The binder covered a mostly helical surface of its target, a HigA family addiction module antidote protein, where hydrophobic side chains lay among charged residues and an exposed glycine loop. It also reached the target's N-terminal segment.

Target sequence: MRITIDNTPEPMPMKSSPHPGEIVRKDCIEPLDLTITEAAEGLGVSRKHLSALMNGRAGTSPEMGICSSRALGGSPEGWLTGQMQYDLRQAEEKSDPEVKRFAAA

Starting design, a 74-residue minibinder with three helices: QSLKNLSRKERIENTQKKVELFDRLDEEVKFPPSIDYFNLREPFFETLDKTPEKDFPKVFEKFKKELEEYIKQQ

Predicted structure:
């Protein structure tokens, strides 16, 4: 889904959802010229946890979703949904498993 | 208007305004759980970054109307 300012709707492109760590970088760290340490303090999370999120080595935990929503807006549910959409998209791009529905005998 | 010309205090205030507007958008539209959250949020912030603060209410109302229409069509 994509929302634009003009009155002409655009077709929704097939693309990956952004990783939540990219959102924290673009909406918080870069505009405010923060260090990772300062951003972690502002989010109420450990520096190690934030660094892992920003590097894509960790996803948004429920606790990170709460902290991110309070600091950067939205809701914990919104942040967790965004994480789930990212994870599902990544898994679908990497595999197409052949699994049959269980059947009654 | 450009964030490059703002002090750090002014950048924090600008970020707080964008966050407050995004929260208000959620409150007024009541985002469904299925909304493509990050792909909504980023164009909203990008548009505000290109908009003088006096015109933020116009951007807000435009996004709100488009979102309400999108949600109704789902």
């Amino acid at each position: 889904m994509r929302i634009t300012i003009d009155n002409t709707p655009e077709p929704m492109p097939m693309k990956s959802s952004p990783h939540p760590g990219e959102i924290v970088r673009k909406d918080c760290i870069e505009p405010l010229d923060l260090t990772i340490t300062e951003a972690a303090e502002g989010l109420g999370v450990s520096r190690k946890h934030l660094s892992a999120l920003m590097n894509g080595r960790a996803g948004t935990s429920p606790e990170m979703g709460i902290c991110s929503s309070r600091a950067l807006g939205g809701s914990p549910e919104g942040w967790l949904t965004g994480q789930m959409q990212y994870d599902l998209r990544q898994a679908e791009e990497k595999s197409d498993p052949e699994v049959k529905r269980f059947a009654a005998a | 208007q450009s964030l490059k010309n703002l002090s750090r205090k002014e950048r924090i205030e600008n970020t707080q305004k964008k966050v407050e507007l995004f929260d208000r958008l959620d409150e007024e539209v009541k985002f469904p759980p299925s909304i493509d959250y990050f792909n909504l949020r980023e164009p909203f912030f990008e548009t505000l970054d290109k908009t003088p603060e006096k015109d933020f209410p116009k951007v807000f109302e435009k996004f709100k109307k488009e979102l309400e229409e999108y949600i109704k069509q789902q």

Effects came from comparing predicted interfaces, so structures and outcomes alike were computed rather than measured. Each candidate made substitutions in the best design so far, and these were carried forward only if predicted binding improved.

## Candidate 1: F38L and N39I

In binder helix 2, Phe38 lay against target Pro18, Pro20, Ile23, Trp79 and Gly82, while Asn39 grazed target Lys15, Ser17 and Pro18. Predicted affinity after the substitutions was about unchanged, and the start was retained. Leu38 still met target Pro20, Ile23 and Trp79, and Ile39 rested on target Ser16 and Ser17, perhaps offsetting leucine's smaller reach.

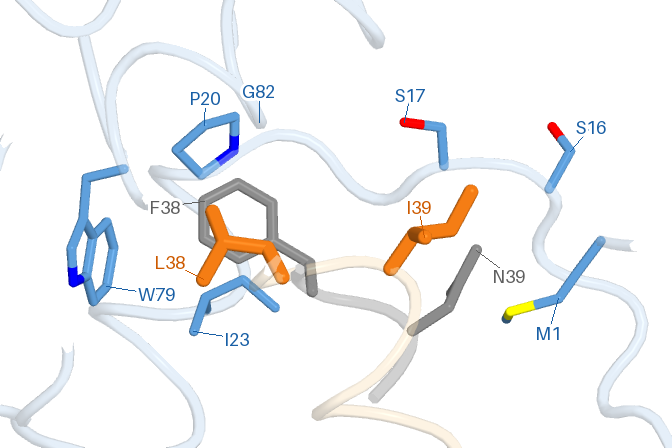
F38L and N39I near target Ser17, Pro20 and Trp79, with old side chains gray, new ones orange and target residues blue. Here and below, any dashes link polar atoms that lie close in one sampled model; the text counts only contacts that most of the models share.

## Candidate 2: D26S and R41L

Binder Asp26, in helix 1, skimmed target Ser75. Arg41, in helix 2, formed a salt bridge with target Asp27 and a hydrogen bond to the target's Leu72 backbone. The modelled binder bound less readily and could not be placed reliably. A leucine side chain can make neither polar interaction, although either substitution could have been responsible.

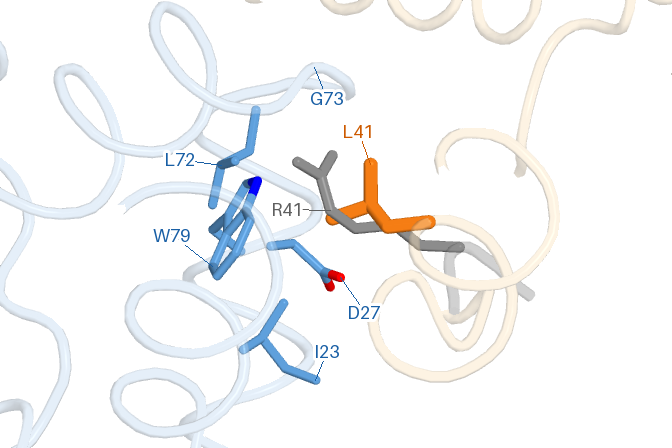
R41L beside target Asp27 and Leu72.

## Candidate 3: F22Q and D23P

Binder helix 1 met the glycine loop here: Phe22 covered target Gly74, and Asp23 touched target Gly73 and hydrogen-bonded to the Gly74 backbone. The pair appeared to impair predicted binding, leaving no dependable pose. Losing a flat ring over exposed backbone may have mattered, as may proline's tendency to distort helices.

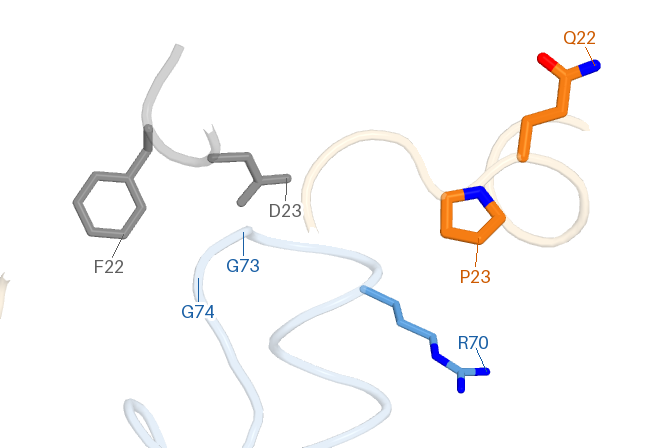
F22Q and D23P laid onto the earlier pose, near target Gly73 and Gly74.

## Candidate 4: R8V and F22E

In binder helix 1, Arg8 paired with target Glu38 and hydrogen-bonded to the backbone of target Leu32 and Asp33, while Phe22 lay on target Gly74. The variant showed far poorer predicted binding, and its placement was uncertain. Removing a positive charge and adding a negative one plausibly suited this partly acidic surface badly, and both changes also reduced side-chain bulk.

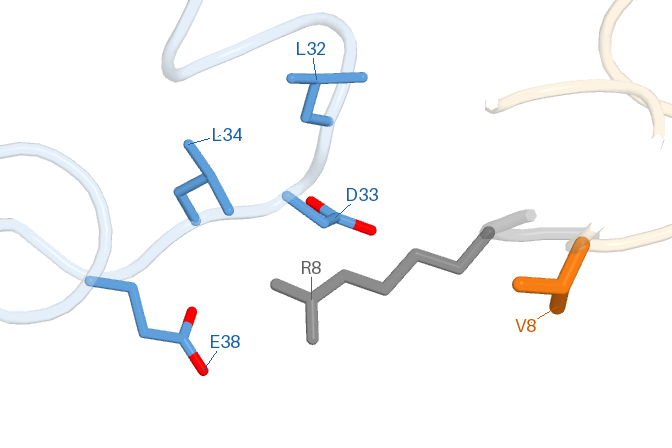
R8V laid onto the earlier pose, near target Leu32, Asp33 and Glu38.

## Candidate 5: D26Q and F38I

Binder Asp26 lightly touched target Ser75, and Phe38 occupied the hydrophobic patch around target Trp79. Computed affinity seemed lower than that of the best design so far, with no trustworthy contacts to inspect. Since leucine had been tolerated at position 38, isoleucine's branching near the backbone or the loss of Asp26 was a likelier cause than the missing ring alone.

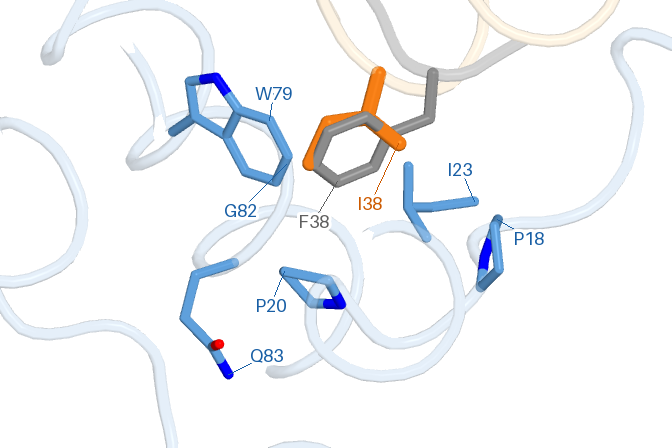
F38I among target Pro18, Pro20, Ile23 and Trp79.

## Candidate 6: K62R and F63P

Lys62 and Phe63, in binder helix 3, both leaned on target Ile5. With these substitutions, affinity was expected to stay roughly put, and neither was kept. Pro63 still met target Ile5, whereas Arg62 only brushed target Asn7. Elsewhere some packing was lost, but binder Asp36 gained a hydrogen bond to target Ser17. Tolerance of a helical proline suggested that this part of the binder contributed modestly.

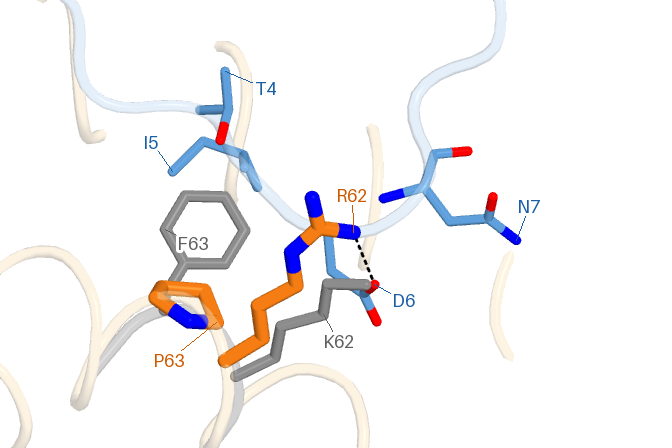
K62R and F63P near target Ile5 and Asn7, with the old binder laid onto the new pose.

## Candidate 7: D26S and D36P

Binder Asp26 grazed target Ser75, and Asp36, in the loop before helix 2, had faint contact with target Met1, Ser17 and Gln85. Predicted affinity afterwards was reduced, and the binding geometry was unresolved. Such light contacts explained little, though aspartate often caps the start of a helix, which proline cannot do.

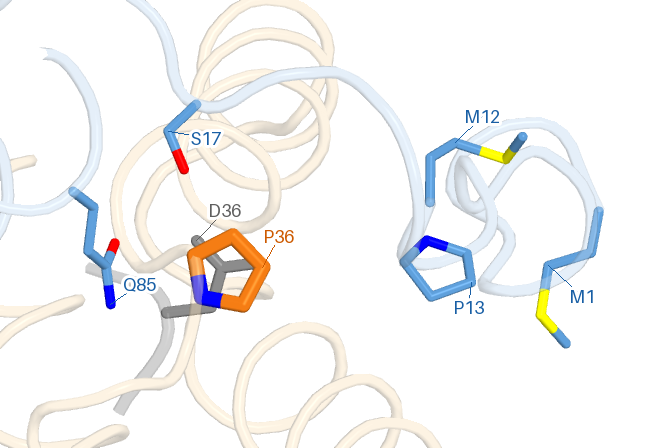
D36P near target Met1, Ser17 and Gln85.

## Candidate 8: R8F and P43A

Binder Arg8 held target Glu38 and the nearby backbone, while Pro43, in helix 2, had no consistent partner. The modelled binder bound about as before, so the start stayed. Phe8 settled against target Leu32 and Leu34, and Ala43 remained unengaged. The binder's loop gained hydrogen bonds to target Gln85 and Ser17, while its Tyr37 left target Gly74. Hydrophobic packing may have partly replaced arginine's polar bonds.

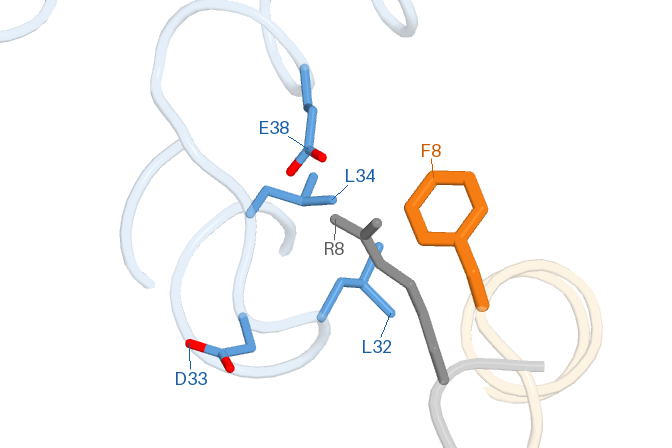
R8F beside target Leu32, Leu34 and Glu38.

## Candidate 9: D26V and S34Q

Binder Asp26 and the loop residue Ser34 only just reached target Ser75 and Gln85, respectively. The substitutions appeared to weaken computed binding, and no reliable complex emerged. The marginal original contacts did not account for this result.

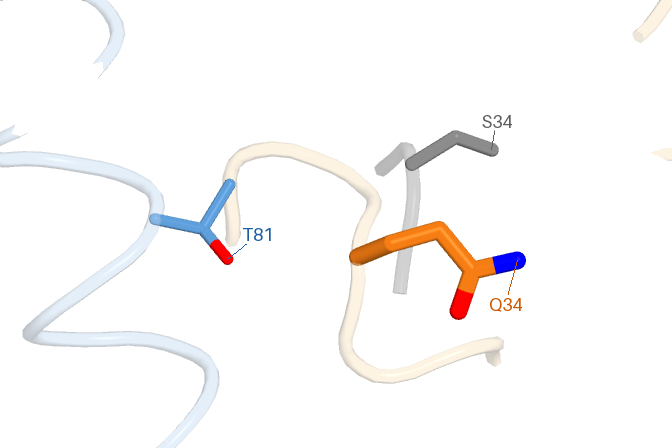
S34Q near target Thr81.

## Candidate 10: L3P and Y37R

Leu3, near the binder's N terminus, made no lasting contact. Tyr37, in helix 2, hydrogen-bonded to the backbone of target Gly73 and Gly74 and lay against target Gly74 and Gly78. The variant showed poorer predicted binding, without a settled pose. Glycines leave a flat surface that probably suited a ring better than a flexible, charged chain, though L3P could have contributed.

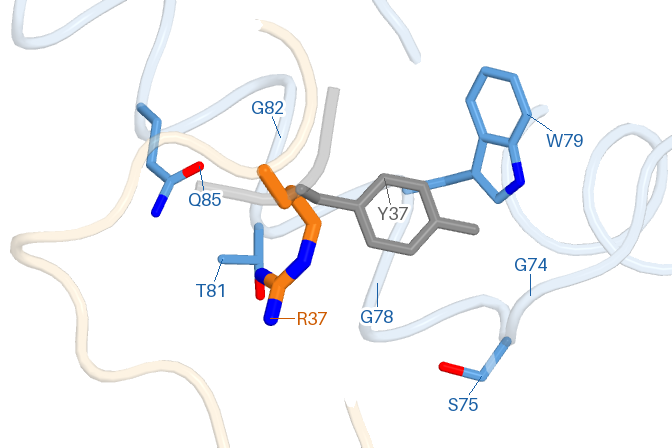
Y37R beside target Gly74, Ser75 and Gly78.

## Candidate 11: R8M and R41L

Binder Arg8 and Arg41 formed salt bridges with target Glu38 and Asp27, respectively, and both bonded to target backbone. Predicted affinity was far lower than that of the best design so far, and the binder's position was unclear. The drop exceeded that for R41L with D26S, suggesting that losing both arginines was especially costly.

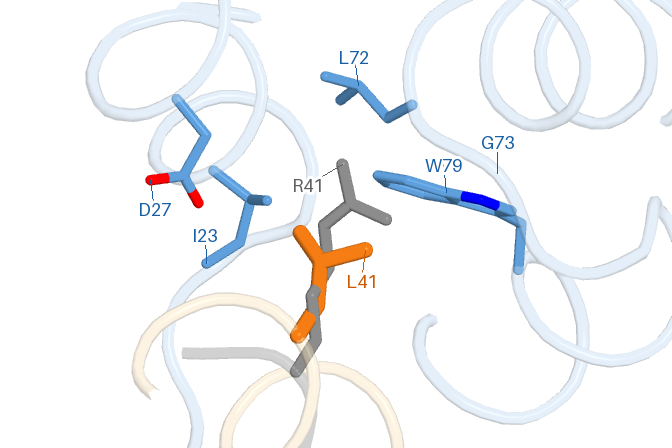
R41L near target Ile23, Asp27 and Leu72.

## Candidate 12: Y37T

Binder Tyr37 spanned target Gly73, Gly74 and Gly78. With threonine in its place, affinity was expected to decrease, and no convincing pose was found. This single substitution isolated the tyrosine's value. Threonine retained a hydroxyl but was probably too short to reach the target backbone or cover the glycines.

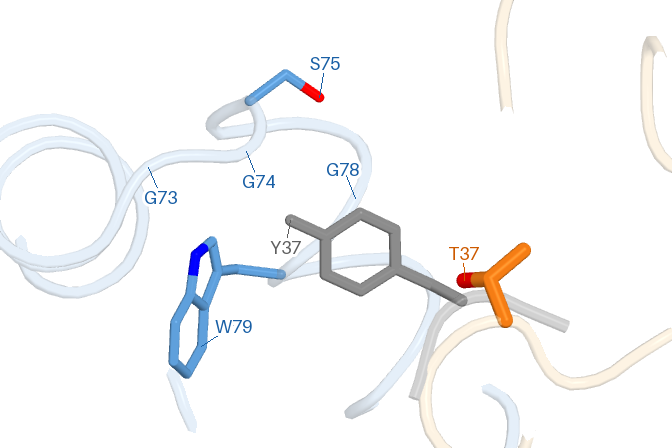
Y37T beside target Gly73, Gly74 and Gly78.

## Candidate 13: D36G and F45L

Binder Asp36 skimmed target Met1, Ser17 and Gln85, while Phe45, in helix 2, rested on target Asp27. Computed affinity after the pair was reduced, and the new contacts could not be established. Glycine may have loosened the loop, or leucine may have covered less surface than the ring.

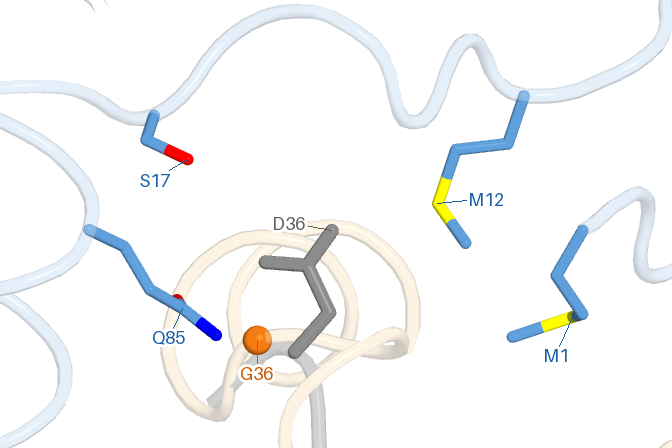
D36G near target Ser17 and Gln85.

## Candidate 14: R8W and E42Y

Binder Arg8 paired with target Glu38. Glu42, in helix 2, touched target Ile23 and bridged to target Lys26, but sat near the like charge of target Asp27. The binder was predicted to bind less readily, in no well-defined orientation. Two bulky rings replacing two salt bridges may have been hard to accommodate, even though phenylalanine had been tolerated at position 8.

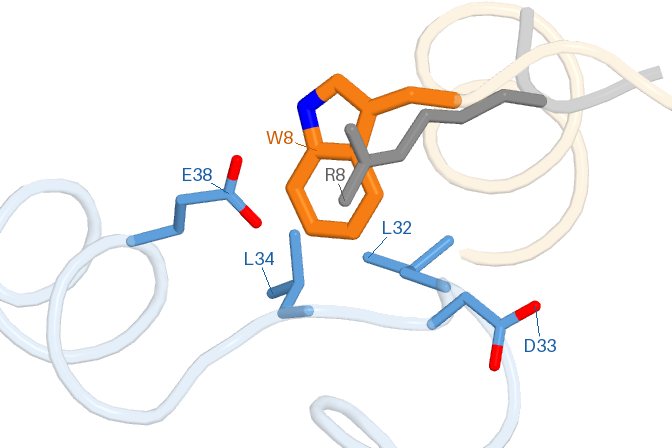
R8W laid onto the earlier pose, near target Leu32, Leu34 and Glu38.

## Candidate 15: T15R and F63L

Thr15, in binder helix 1, scarcely reached target Asp27, Pro31 and Leu32, and Phe63 lay on target Ile5. The pair appeared to have little effect on predicted binding, leaving the start as the best design so far. Arg15 formed a salt bridge with target Asp27, but Leu63 lost contact and other helix 1 contacts shifted. Gains and losses may have cancelled.

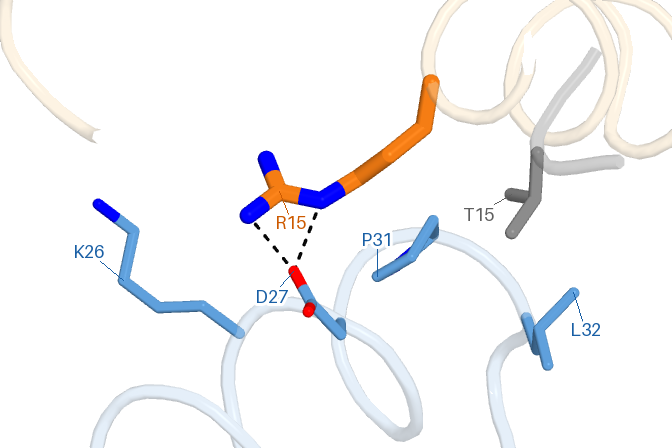
T15R beside target Asp27, Pro31 and Leu32.

## Candidate 16: T15F and V19I

Binder Thr15 grazed target Asp27, Pro31 and Leu32, and Val19, one turn along, touched target Leu72. The variant showed better predicted binding and became the best design so far.

Phe15 reached across target Asp27, Leu32 and Leu72, while Ile19 met target Leu72 and Gly73. The backbone of binder Ile35 and Tyr37 gained hydrogen bonds to target Gln85, although bonds to target Leu32 and Gly74 were lost. Together, the larger nonpolar side chains probably filled the space beside the target's leucines more completely; neither was tested alone.

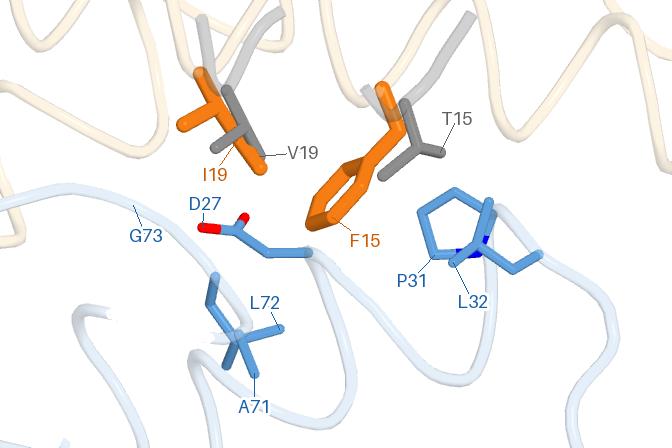
T15F and V19I against target Asp27, Leu32, Leu72 and Gly73.

## Candidate 17: E66L and Q74I

Glu66, in binder helix 3, rested on target Ile3, and the binder's terminal Gln74 had no stable contact. Computed affinity seemed lower than that of the best design so far, and both substitutions were dropped. Leu66 kept the same partner and Ile74 found none. Binder Phe63 gained contact with target Ile5, but binder Asp23 lost its bond to target Gly74 and Phe45 left target Asp27. These distant losses may have mattered, as the local contacts offered no explanation.

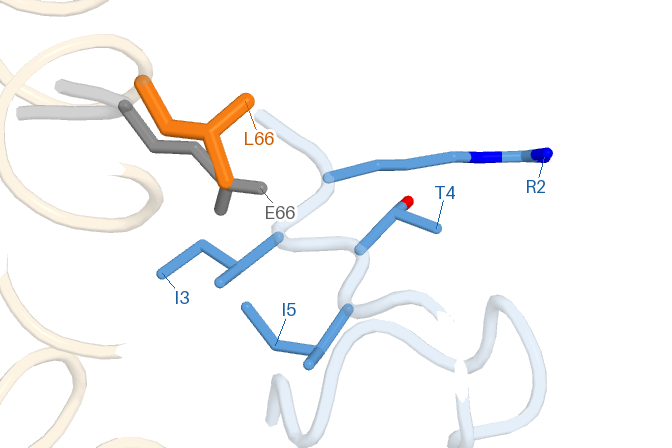
E66L beside target Ile3 and Ile5.

## Candidate 18: P43Y

Binder Pro43 sat in helix 2 without a steady target partner. With tyrosine there, affinity was expected to increase greatly, and the substitution joined T15F and V19I.

Tyr43 hydrogen-bonded to the backbone of target Glu10 and lay against target Pro13. Binder Asp26, Pro33 and Asp36 also gained hydrogen bonds to target Ser75, Gln85 and Ser17, respectively. Alanine here, alongside R8F, had brought no gain, so reaching the target's N-terminal segment probably mattered more than simply removing a helical proline.

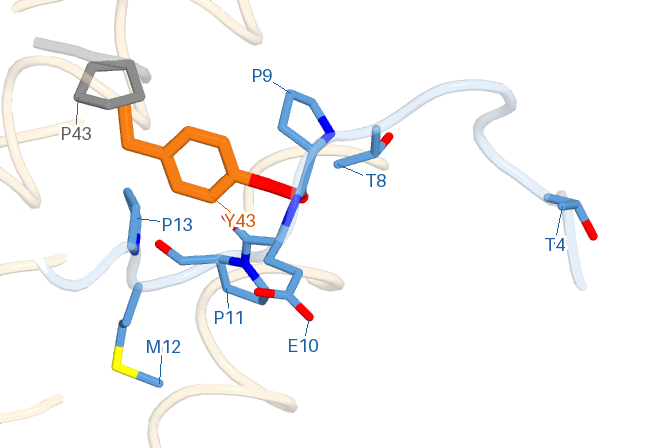
P43Y beside target Glu10, Pro11, Met12 and Pro13.

## Candidate 19: N39Q and E42R

Binder Asn39 now bonded to the backbone of target Lys15 and touched target Pro18. Glu42 lay on target Ile23, still close to the negative target Asp27. Predicted affinity after the substitutions was improved, and both were kept.

Gln39 hydrogen-bonded to target Ser16 and stayed against Pro18. Arg42 formed salt bridges with target Glu22 and Asp27, while binder Arg41 gave up several contacts, including its own bridge to Asp27. Turning repulsion into attraction was a plausible reason, but its share could not be separated from that of N39Q.

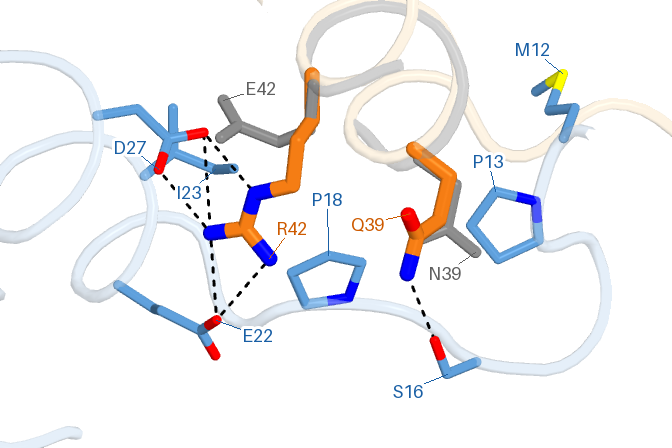
N39Q and E42R near target Ser16, Pro18, Glu22 and Asp27.

## The resulting design

Candidate 19 was the best overall, carrying T15F, V19I, N39Q, E42R and P43Y. Its predicted binding was far better than the start's, and its interface was modelled with confidence.

Final sequence: QSLKNLSRKERIENFQKKIELFDRLDEEVKFPPSIDYFQLRRYFFETLDKTPEKDFPKVFEKFKKELEEYIKQQ

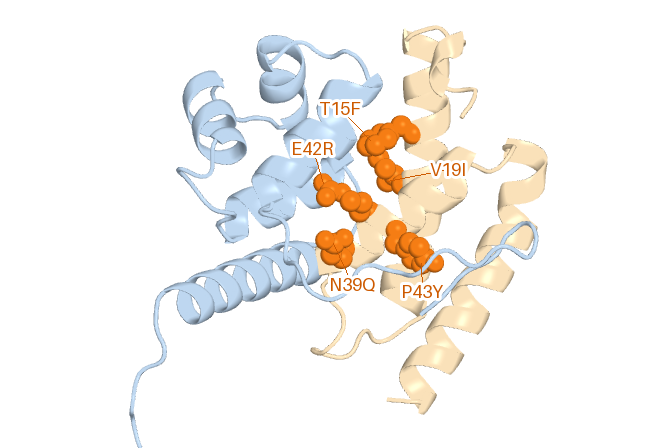
The whole final complex, with the target pale blue, the binder pale orange and side chains that differ from the start as orange spheres.

## What the predictions favored

Binder helix 2 carried the best-supported preferences, each isolated by a single substitution: tyrosine at 37 against the target's glycine-rich surface, and tyrosine at 43 against its N-terminal segment. Both offered a broad ring and a hydroxyl able to bond to exposed backbone. Paired substitutions pointed to phenylalanine or leucine at 38 for the patch around target Trp79, arginine at 41 by the target's Leu72 backbone, and glutamine at 39 together with arginine at 42, the latter facing target Glu22 and Asp27.

On binder helix 1, the predictions favored large hydrophobic residues at 15 and 19 over target Leu32 and Leu72, with Phe22 and Asp23 retained at the glycine loop. Position 8 accepted arginine or phenylalanine, and helix 3 tolerated changes at 62 and 63.

They argued against a short side chain at binder position 37 and against removing Arg8 along with Phe22 or Arg41. Every candidate that replaced binder Asp26 or Asp36 also fared worse, though always with a second substitution, as did the one that placed hydrophobic residues at 66 and 74, where they gained no new partner.